Nanobody substitutions at the surface of a bacterial cyclophilin-like protein

The target is a bacterial cyclophilin-like domain-containing protein. Its site consists of several β-strands and adjoining loops, offering exposed backbone, small residues, aromatic rings and charged side chains.

Target sequence: MKDIILHIGDRKIPAVLNDTVAAKDFETRLPFHTAGYDSGIDYCCTAKEGKSDPNERQAGWKNGDINLAGGWFALLYAGEEGSKAYEDLMIIGRLEDVNDLKGLPKAIEITVTAAD

Starting binder, a 118-residue nanobody (VHH): QWQLVESGGGLVQAGGSLRLSCTASGFTGSILLAGWYRQTAGNEREWVAFIASNGRTDYADSVKGRFTISRDNAKNTVYLQMNSLKPEDTAVYYCATIPSYENAEWSWGQGTPVTVSS

Predicted complex (target, then binder):
């Protein structure tokens, strides 16, 4: 597992990458820059997919999960009870605390770095 | 260098319609994410709608059922069809885009004014 920091404006939001193939591949892309918006259930930001193992894809999420699939880097903060409808997620990690996203604007820019 | 150019604003009576356009002039590629904000004097910009490259749309509650966002990828153009306009919709409307994975930051247009008279 790898500790990372999400830099959004002045905020430094801690998160952890898991040991999936996609998470290991994503680690090689740091520092990673993206932008996106608050959909009401996630901050969905644009991102190319990288290497992944199809056996590690899943339906549904837990709030706090970070998804990298379908052209999105998504910080999933809500909606876990109905989330099984989303069948092709690639969960690469988790936010330490979803409440760190509160008060962010509708449109954001993120830089993701390794935690030193 | 490329730029976002909005058009289609103007004066319209309450209950009327307008169609706004936003074109990425000088841009080669596909816009990944696009949307509209609006702003009244003395206030911060208010989000109106977003559309993603896969066609997914999201709307502010205040415009749901009245406004429709769409895109024409061949023209790098995003549209906002505004129906059943109300005086409270009076604002300067700004286009916002994320143009590519390589330029993953929000770019903003100059704005097009819309006035809805009662």
């Amino acid at each position: 597992m790898k500790d990372i920091i999400l830099h959004i404006g002045d905020r430094k939001i801690p998160a952890v990458l898991n040991d999936t193939v996609a998470a290991k591949d994503f680690e090689t892309r740091l520092p990673f820059h993206t932008a996106g918006y608050d959909s009401g259930i996630d901050y969905c930001c644009t991102a190319k997919e990288g290497k992944s193992d199809p056996n590690e894809r899943q339906a549904g999420w837990k709030n706090g999960d970070i998804n990298l699939a379908g052209g999105w880097f998504a910080l999933l903060y809500a909606g876990e009870e109905g989330s099984k409808a989303y069948e092709d997620l690639m969960i690469i990690g988790r936010l330490e605390d979803v409440n760190d996203l509160k008060g962010l604007p509708k449109a954001i820019e993120i830089t993701v770095t390794a935690a030193d | 260098q490329w730029q976002l150019v909005e058009s289609g604003g103007g004066l319209v009576q309450a209950g009327g319609s307008l169609r706004l356009s936003c074109t990425a002039s000088g841009f080669t590629g596909s816009i990944l994410l696009a949307g509209w904000y609006r702003q009244t004097a003395g206030n911060e910009r208010e989000w109106v709608a977003f559309i993603a490259s896969n066609g997914r749309t999201d709307y502010a509650d205040s415009v749901k059922g009245r406004f429709t966002i769409s895109r024409d990828n061949a023209k790098n153009t995003v549209y906002l069809q505004m129906n059943s306009l109300k005086p409270e919709d009076t604002a300067v409307y700004y286009c916002a885009t994320i143009p590519s994975y390589e330029n993953a930051e929000w770019s903003w247009g100059q704005g097009t004014p819309v006035t809805v008279s009662s």

Residues are numbered sequentially along each chain, not by an antibody scheme. All structures and effects on binding are computed, and none has been tested experimentally. Each candidate is made from, and compared with, the best design so far, called the parent. Substitutions are always in the binder.

1. The first candidate combines S30T in CDR1, R56K in CDR2 and Y101V in CDR3. S30 has no persistent contact, R56 grazes target Y37 and S39, and Y101 lies against target T46, A47 and K48. For this binder, the combination is predicted to hinder binding. None of the new side chains engages the target. Binder A52 and A104 also lose contacts, while I98, E102 and N103 gain some. Loss of the tyrosine ring is a plausible cause, although this candidate does not isolate it.

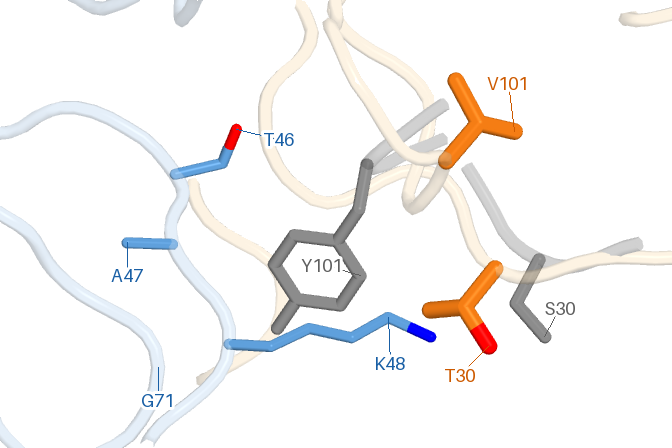
Y101V and S30T with target T46, A47, K48 and G71, showing old side chains in gray, new ones in orange and target residues in blue. Only one of the repeated predictions is pictured each time, with dashes for its possible hydrogen bonds; the text follows the consensus of the predictions, so the two can differ.

2. W106S replaces a CDR3 tryptophan that rests on target G36 and A107, hydrogen-bonds to the backbone of target G36 and I108, and makes a backbone hydrogen bond with target E109. Predicted affinity falls far below the parent's. The binder can no longer be placed with confidence, which suggests that the indole is an anchor that a small hydroxyl side chain cannot replace.

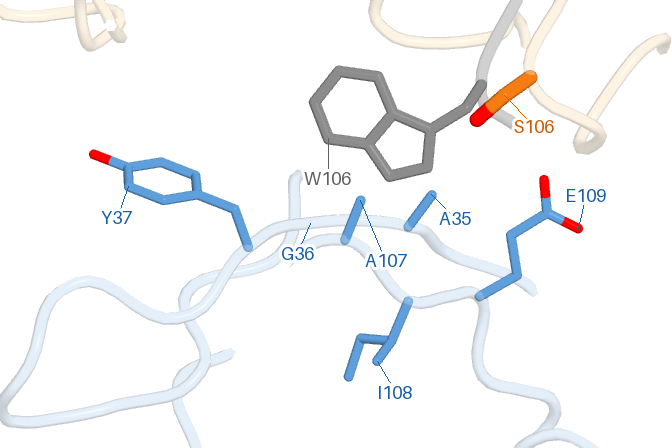
W106S, superimposed on the parent's pose, with target G36, A107, I108 and E109.

3. Y101V alone exchanges the ring covering target T46, A47 and K48 for a short, branched side chain. This substitution greatly hurts modeled binding. V101 makes no lasting contact, binder E102 loses its salt bridge to target K48, and binder A104 leaves target T34, although binder N103 reaches target H33. The ring probably both packs and positions its neighbors. The contacts do not clearly explain the milder loss in candidate 1.

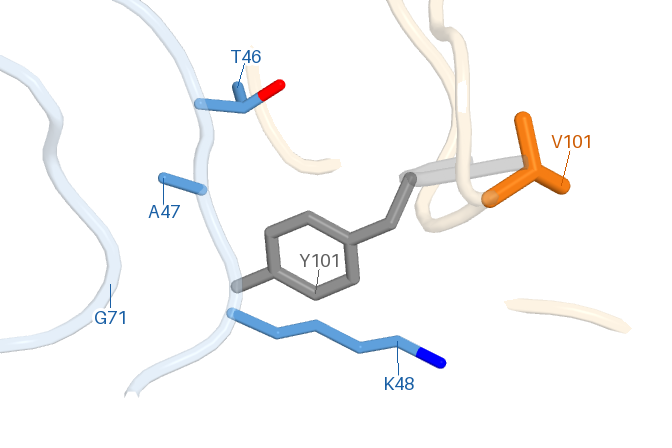
Y101V beside target T46, A47, K48 and G71.

4. D58S in CDR2 accompanies Y101H and A104Y in CDR3. In the parent, D58 brushes target Y37 and S39, Y101 covers target T46 to K48, and A104 touches target T34. If these substitutions are introduced, the expected result is severe impairment of binding. No reliable pose emerges. A smaller, more polar ring at 101 or crowding at 104 could contribute, but the effects cannot be separated.

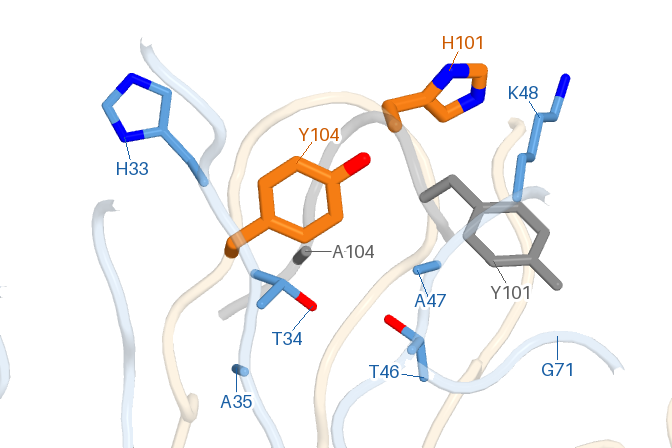
A104Y and Y101H with target H33 to A35 and T46 to K48.

5. S30T, F50H and P99E alter each of the three CDRs. Only F50 has steady target contacts, with Y37 and K106. With these substitutions, the complex is predicted to be more stable, and the candidate becomes the parent. H50 keeps the same partners, binder S100 gains a backbone hydrogen bond to target T46, and binder Y101 extends to target G71. Removing proline may let CDR3 settle closer, and histidine offers a flat but more polar ring, yet no single substitution can be credited.

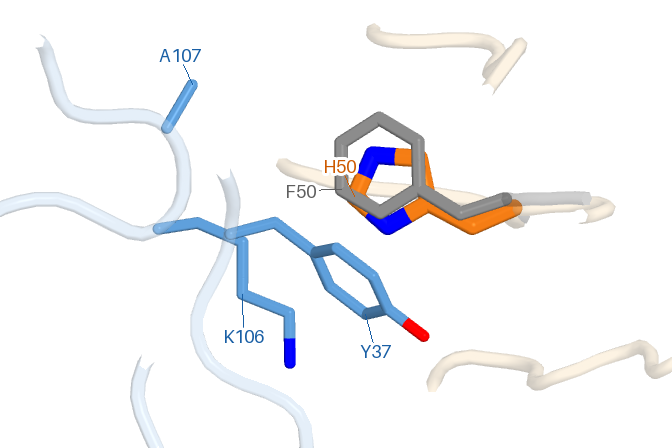
F50H near target Y37, K106 and A107.

6. I98L moves the branch point of a CDR3 side chain that sits against target A35 and T46. Relative to the parent, it makes the computed interaction weaker. L98 keeps those partners and binder E105 now touches target E109, so no lost contact explains the result. The β-branched isoleucine may support the loop's shape better.

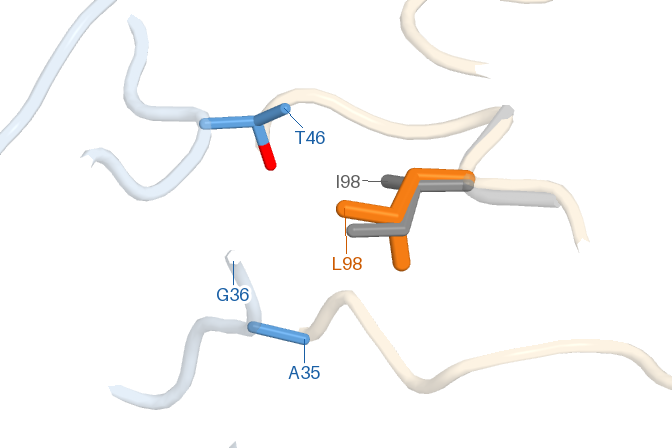
I98L with target A35, G36 and T46.

7. E105K reverses the charge of a CDR3 glutamate lying near the likewise negative target E109. For this binder, the substitution is predicted to be binding-neutral, and it is not carried forward. K105 lies against target E109, and binder D58 meets target Y37. Removing the like-charge pair brings no evident benefit, perhaps because solvent already screens it.

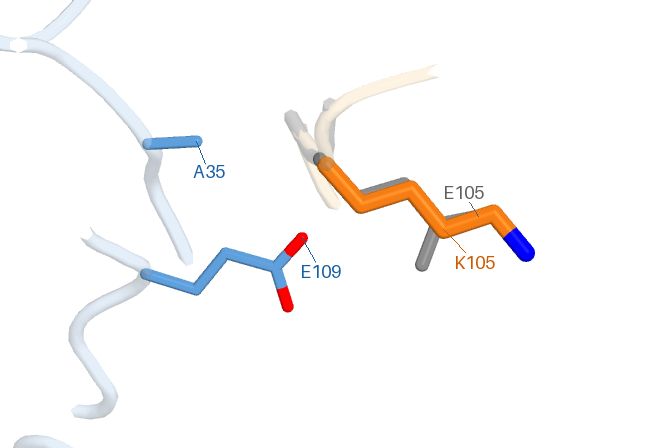
E105K beside target A35 and E109.

8. Y101T, A104L and E105L all fall in CDR3. Y101 spans target T46 to K48 and G71, A104 touches target T34, and E105 is near target E109. Predicted affinity is greatly diminished versus the parent. The leucines pack against target T34 and E109, but T101 is disengaged, and binder I98 and S100 both lose their hold on target T46. Loss of the ring may again unsettle the loop, though the leucines could share responsibility.

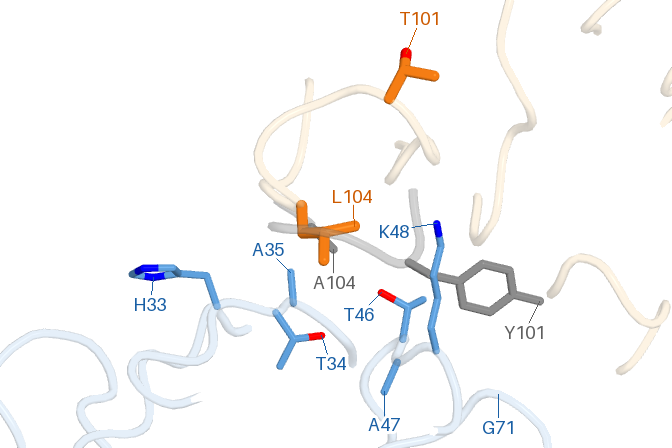
A104L and Y101T with target T34, T46, A47, K48 and G71.

9. D58Y, E102Q and A104I are made together. D58 skims target Y37 and S39, E102 packs and forms a salt bridge with target K48, and A104 meets target T34. The set badly hurts modeled binding and leaves the pose uncertain. Glutamine cannot preserve the charge pair and the other substitutions add bulk, so several causes are possible.

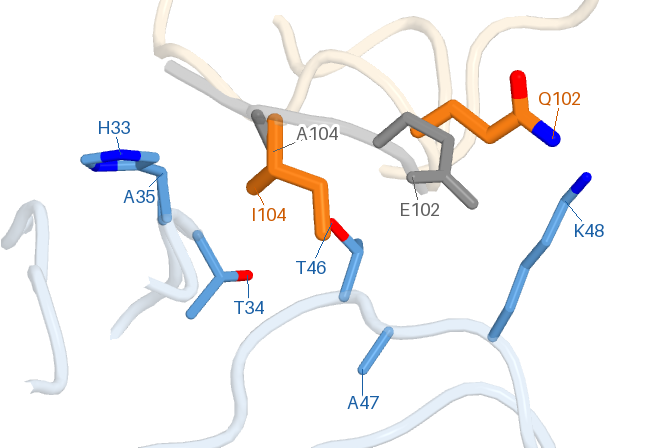
A104I and E102Q, superimposed on the parent's pose, with target H33 to A35 and T46 to K48.

10. I98L, Y101I and E105D change the CDR3 residues facing, respectively, target A35 and T46, target T46 to K48 and G71, and target E109. If they are introduced, binding is expected to be impaired. L98 retains its partners, I101 makes only a backbone hydrogen bond to target T46, and D105 touches the like-charged target E109. Binder S100 and A104 lose their contacts, while binder L32 gains target W72. An aliphatic residue appears not to reproduce the ring's coverage, although I98L is also unfavorable alone.

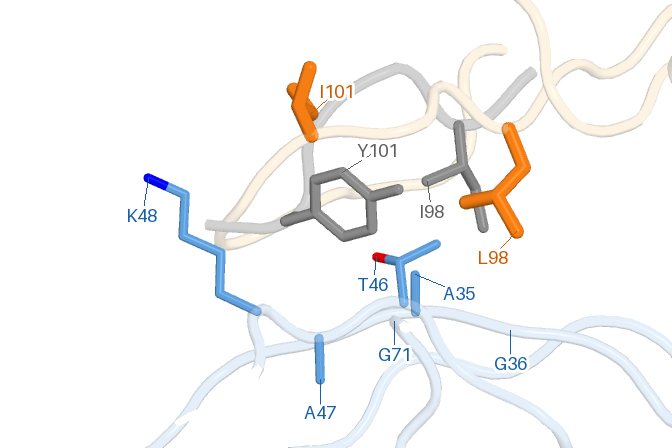
I98L and Y101I with target A35, T46, A47, K48 and G71.

11. S100N changes the CDR3 residue that forms a backbone hydrogen bond with target T46. Assuming the binder acquires it, the modeled complex is about as stable as before, and the parent is kept. The bond persists, as is reasonable for a main-chain interaction. A new salt bridge between binder E102 and target R29 brings no apparent net gain.

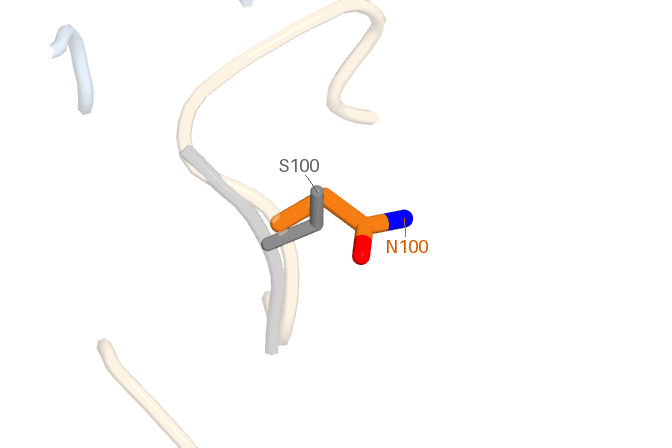
S100N, with no target residue near enough to be drawn.

12. W106R puts a long, cationic side chain in place of the indole that engages target G36 and A107 to E109. Relative to the parent, the predicted interaction is far weaker. No dependable pose is found. Size and hydrogen-bond donors alone seem insufficient here, probably because the site calls for a rigid, broad ring.

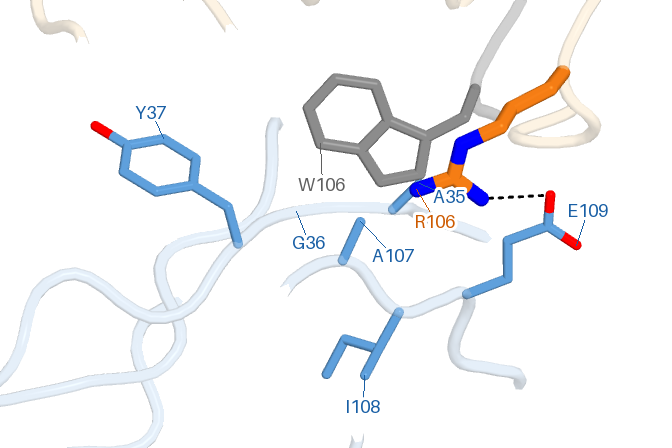
W106R with target A35 to Y37 and A107 to E109.

13. H50F restores the starting phenylalanine, alongside E102D and A104P. H50 contacts target Y37 and K106, E102 pairs with target K48, and A104 touches target T34. For this binder, the combination is predicted to hinder binding severely. F50 keeps the same partners and P104 touches target H33 and T34, but D102 loses target K48. Binder I98 and S100 release target T46, and binder Y101 leaves target G71. Aspartate may be too short, and proline may distort the loop.

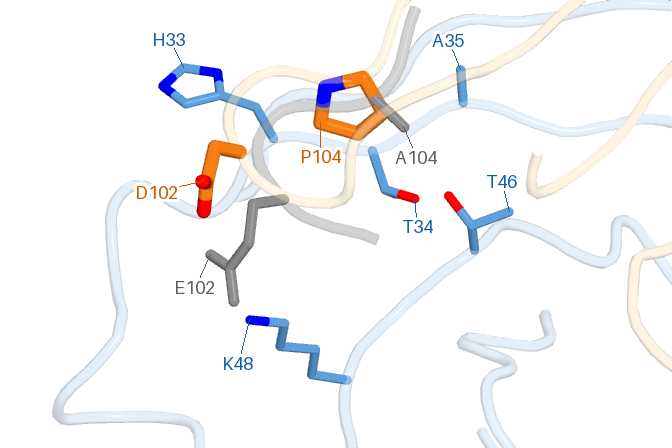
A104P and E102D with target H33, T34, A35, T46 and K48.

14. L32I exchanges a CDR1 leucine resting on target T46 for its isomer. Predicted affinity improves, and this candidate becomes the parent. I32 still touches target T46 and no other contact changes, leaving the gain unexplained. A closer fit or a steadier CDR1 is possible.

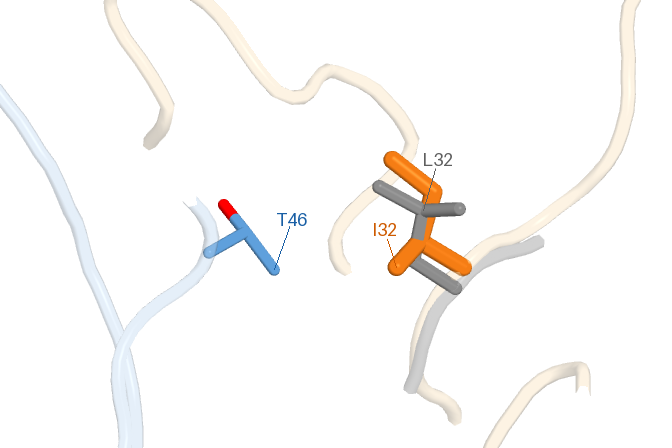
L32I beside target T46.

15. W106N substitutes a small amide for the tryptophan lying on target G36 and A107 and hydrogen-bonded to the adjacent target backbone. The change greatly hurts computed binding, and the binder's placement becomes uncertain. As with serine and arginine, polar groups apparently cannot make up for the missing indole surface.

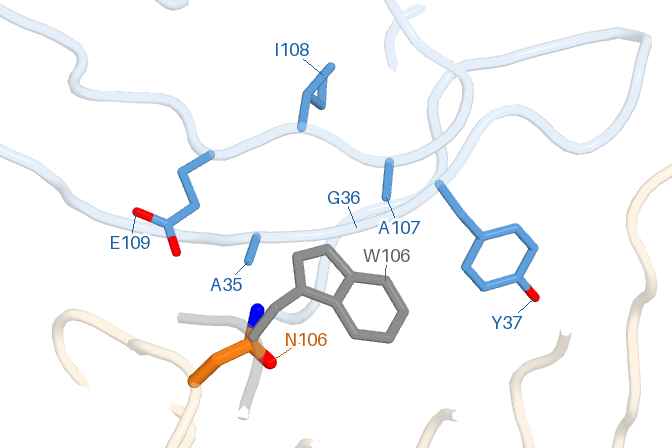
W106N with target G36, A107, I108 and E109.

16. L33V shortens a CDR1 side chain that contacts target Y37. If it is introduced, binding is expected to improve, and it is carried into the new parent. V33 touches both Y37 and W72 of the target. Binder A104 gains target A35, while the binder's own framework Y37 loses target A107. The smaller hydrophobe may let the binder sit closer to the target's aromatic rings.

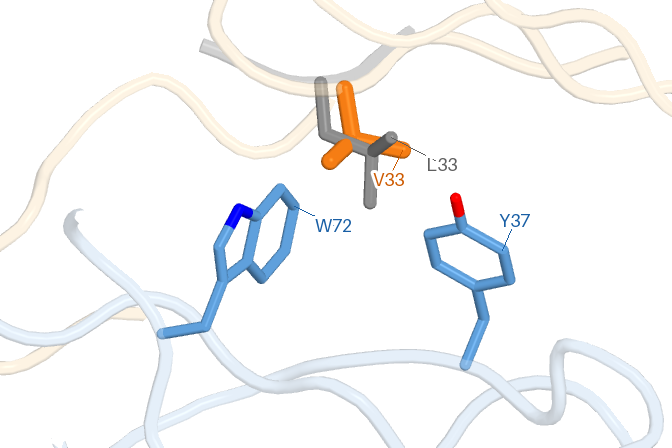
L33V with target Y37 and W72.

17. A104P alone replaces the CDR3 alanine that now rests on target T34 and A35. With this proline, the complex is predicted to be much less stable. The local contacts survive, but binder H50 loses target K106, binder S100 its hydrogen bond to target T46, and binder Y101 its reach to target G71. Proline restricts the backbone and removes an amide hydrogen, which probably shifts the loop and the wider interface.

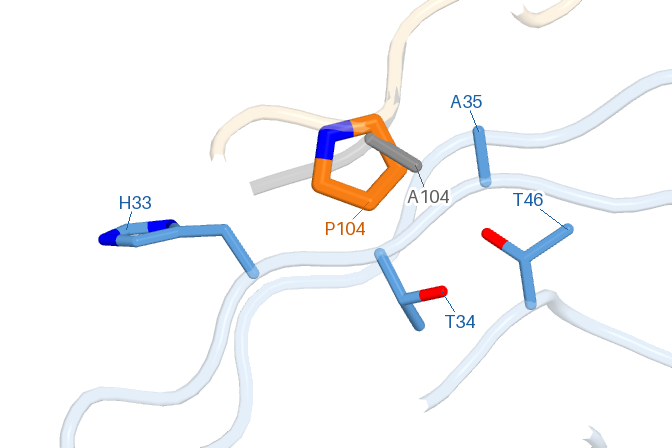
A104P near target H33, T34, A35 and T46.

18. Y101F removes the hydroxyl from the ring spanning target T46, A47, K48 and G71. Relative to the parent, the modeled interaction is neither clearly stronger nor weaker, and tyrosine is retained. F101 keeps all of these partners, suggesting that the ring matters and the hydroxyl contributes little.

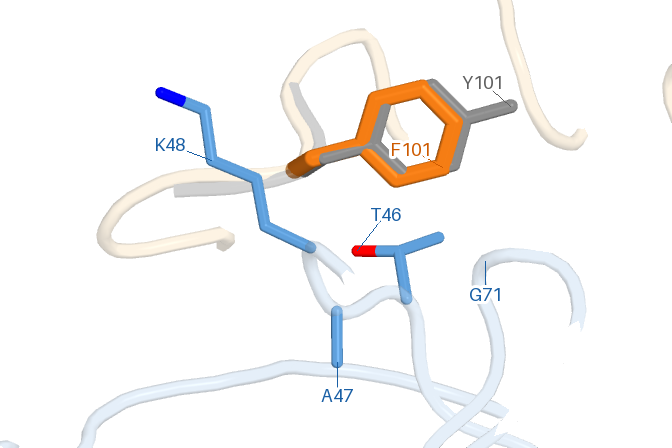
Y101F with target T46, A47, K48 and G71.

The best design overall is candidate 16, carrying S30T, L32I, L33V, F50H and P99E. Its interface is modeled with confidence, and it is predicted to bind far better than the starting design.

Final sequence: QWQLVESGGGLVQAGGSLRLSCTASGFTGTIIVAGWYRQTAGNEREWVAHIASNGRTDYADSVKGRFTISRDNAKNTVYLQMNSLKPEDTAVYYCATIESYENAEWSWGQGTPVTVSS

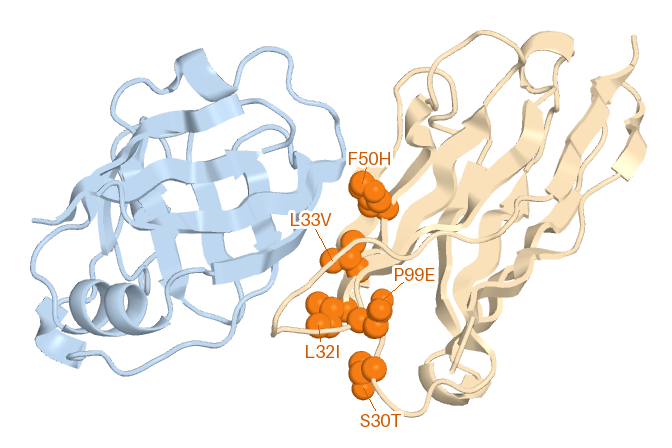
The whole final complex, with the target in pale blue, the binder in pale orange and side chains that differ from the start as orange spheres.

Against this target, the predictions favor an interface carried by two aromatic residues in CDR3. Tryptophan at 106 combines packing on target G36 and A107 with hydrogen bonds to the target backbone. Tyrosine or phenylalanine at 101 covers target T46 to K48 and G71. Around them, isoleucine is preferred to leucine at 98, and either serine or asparagine at 100 preserves the backbone bond to target T46. Glutamate at 102, paired with target K48, and a small alanine at 104 are worth keeping, although changes at 102 and bulky residues at 104 appear only in combinations.

Outside CDR3, the predictions favor β-branched hydrophobes in CDR1, with isoleucine at 32 against target T46 and valine at 33 against target Y37 and W72. Binder H50 lies on target Y37 and K106, though its benefit is not separated from S30T and P99E, and the unvaried framework W47 also meets target K106. Reversing the charge at 105 offers no predicted gain. The changes to avoid are polar replacements for W106, nonaromatic residues at 101 and proline at 104.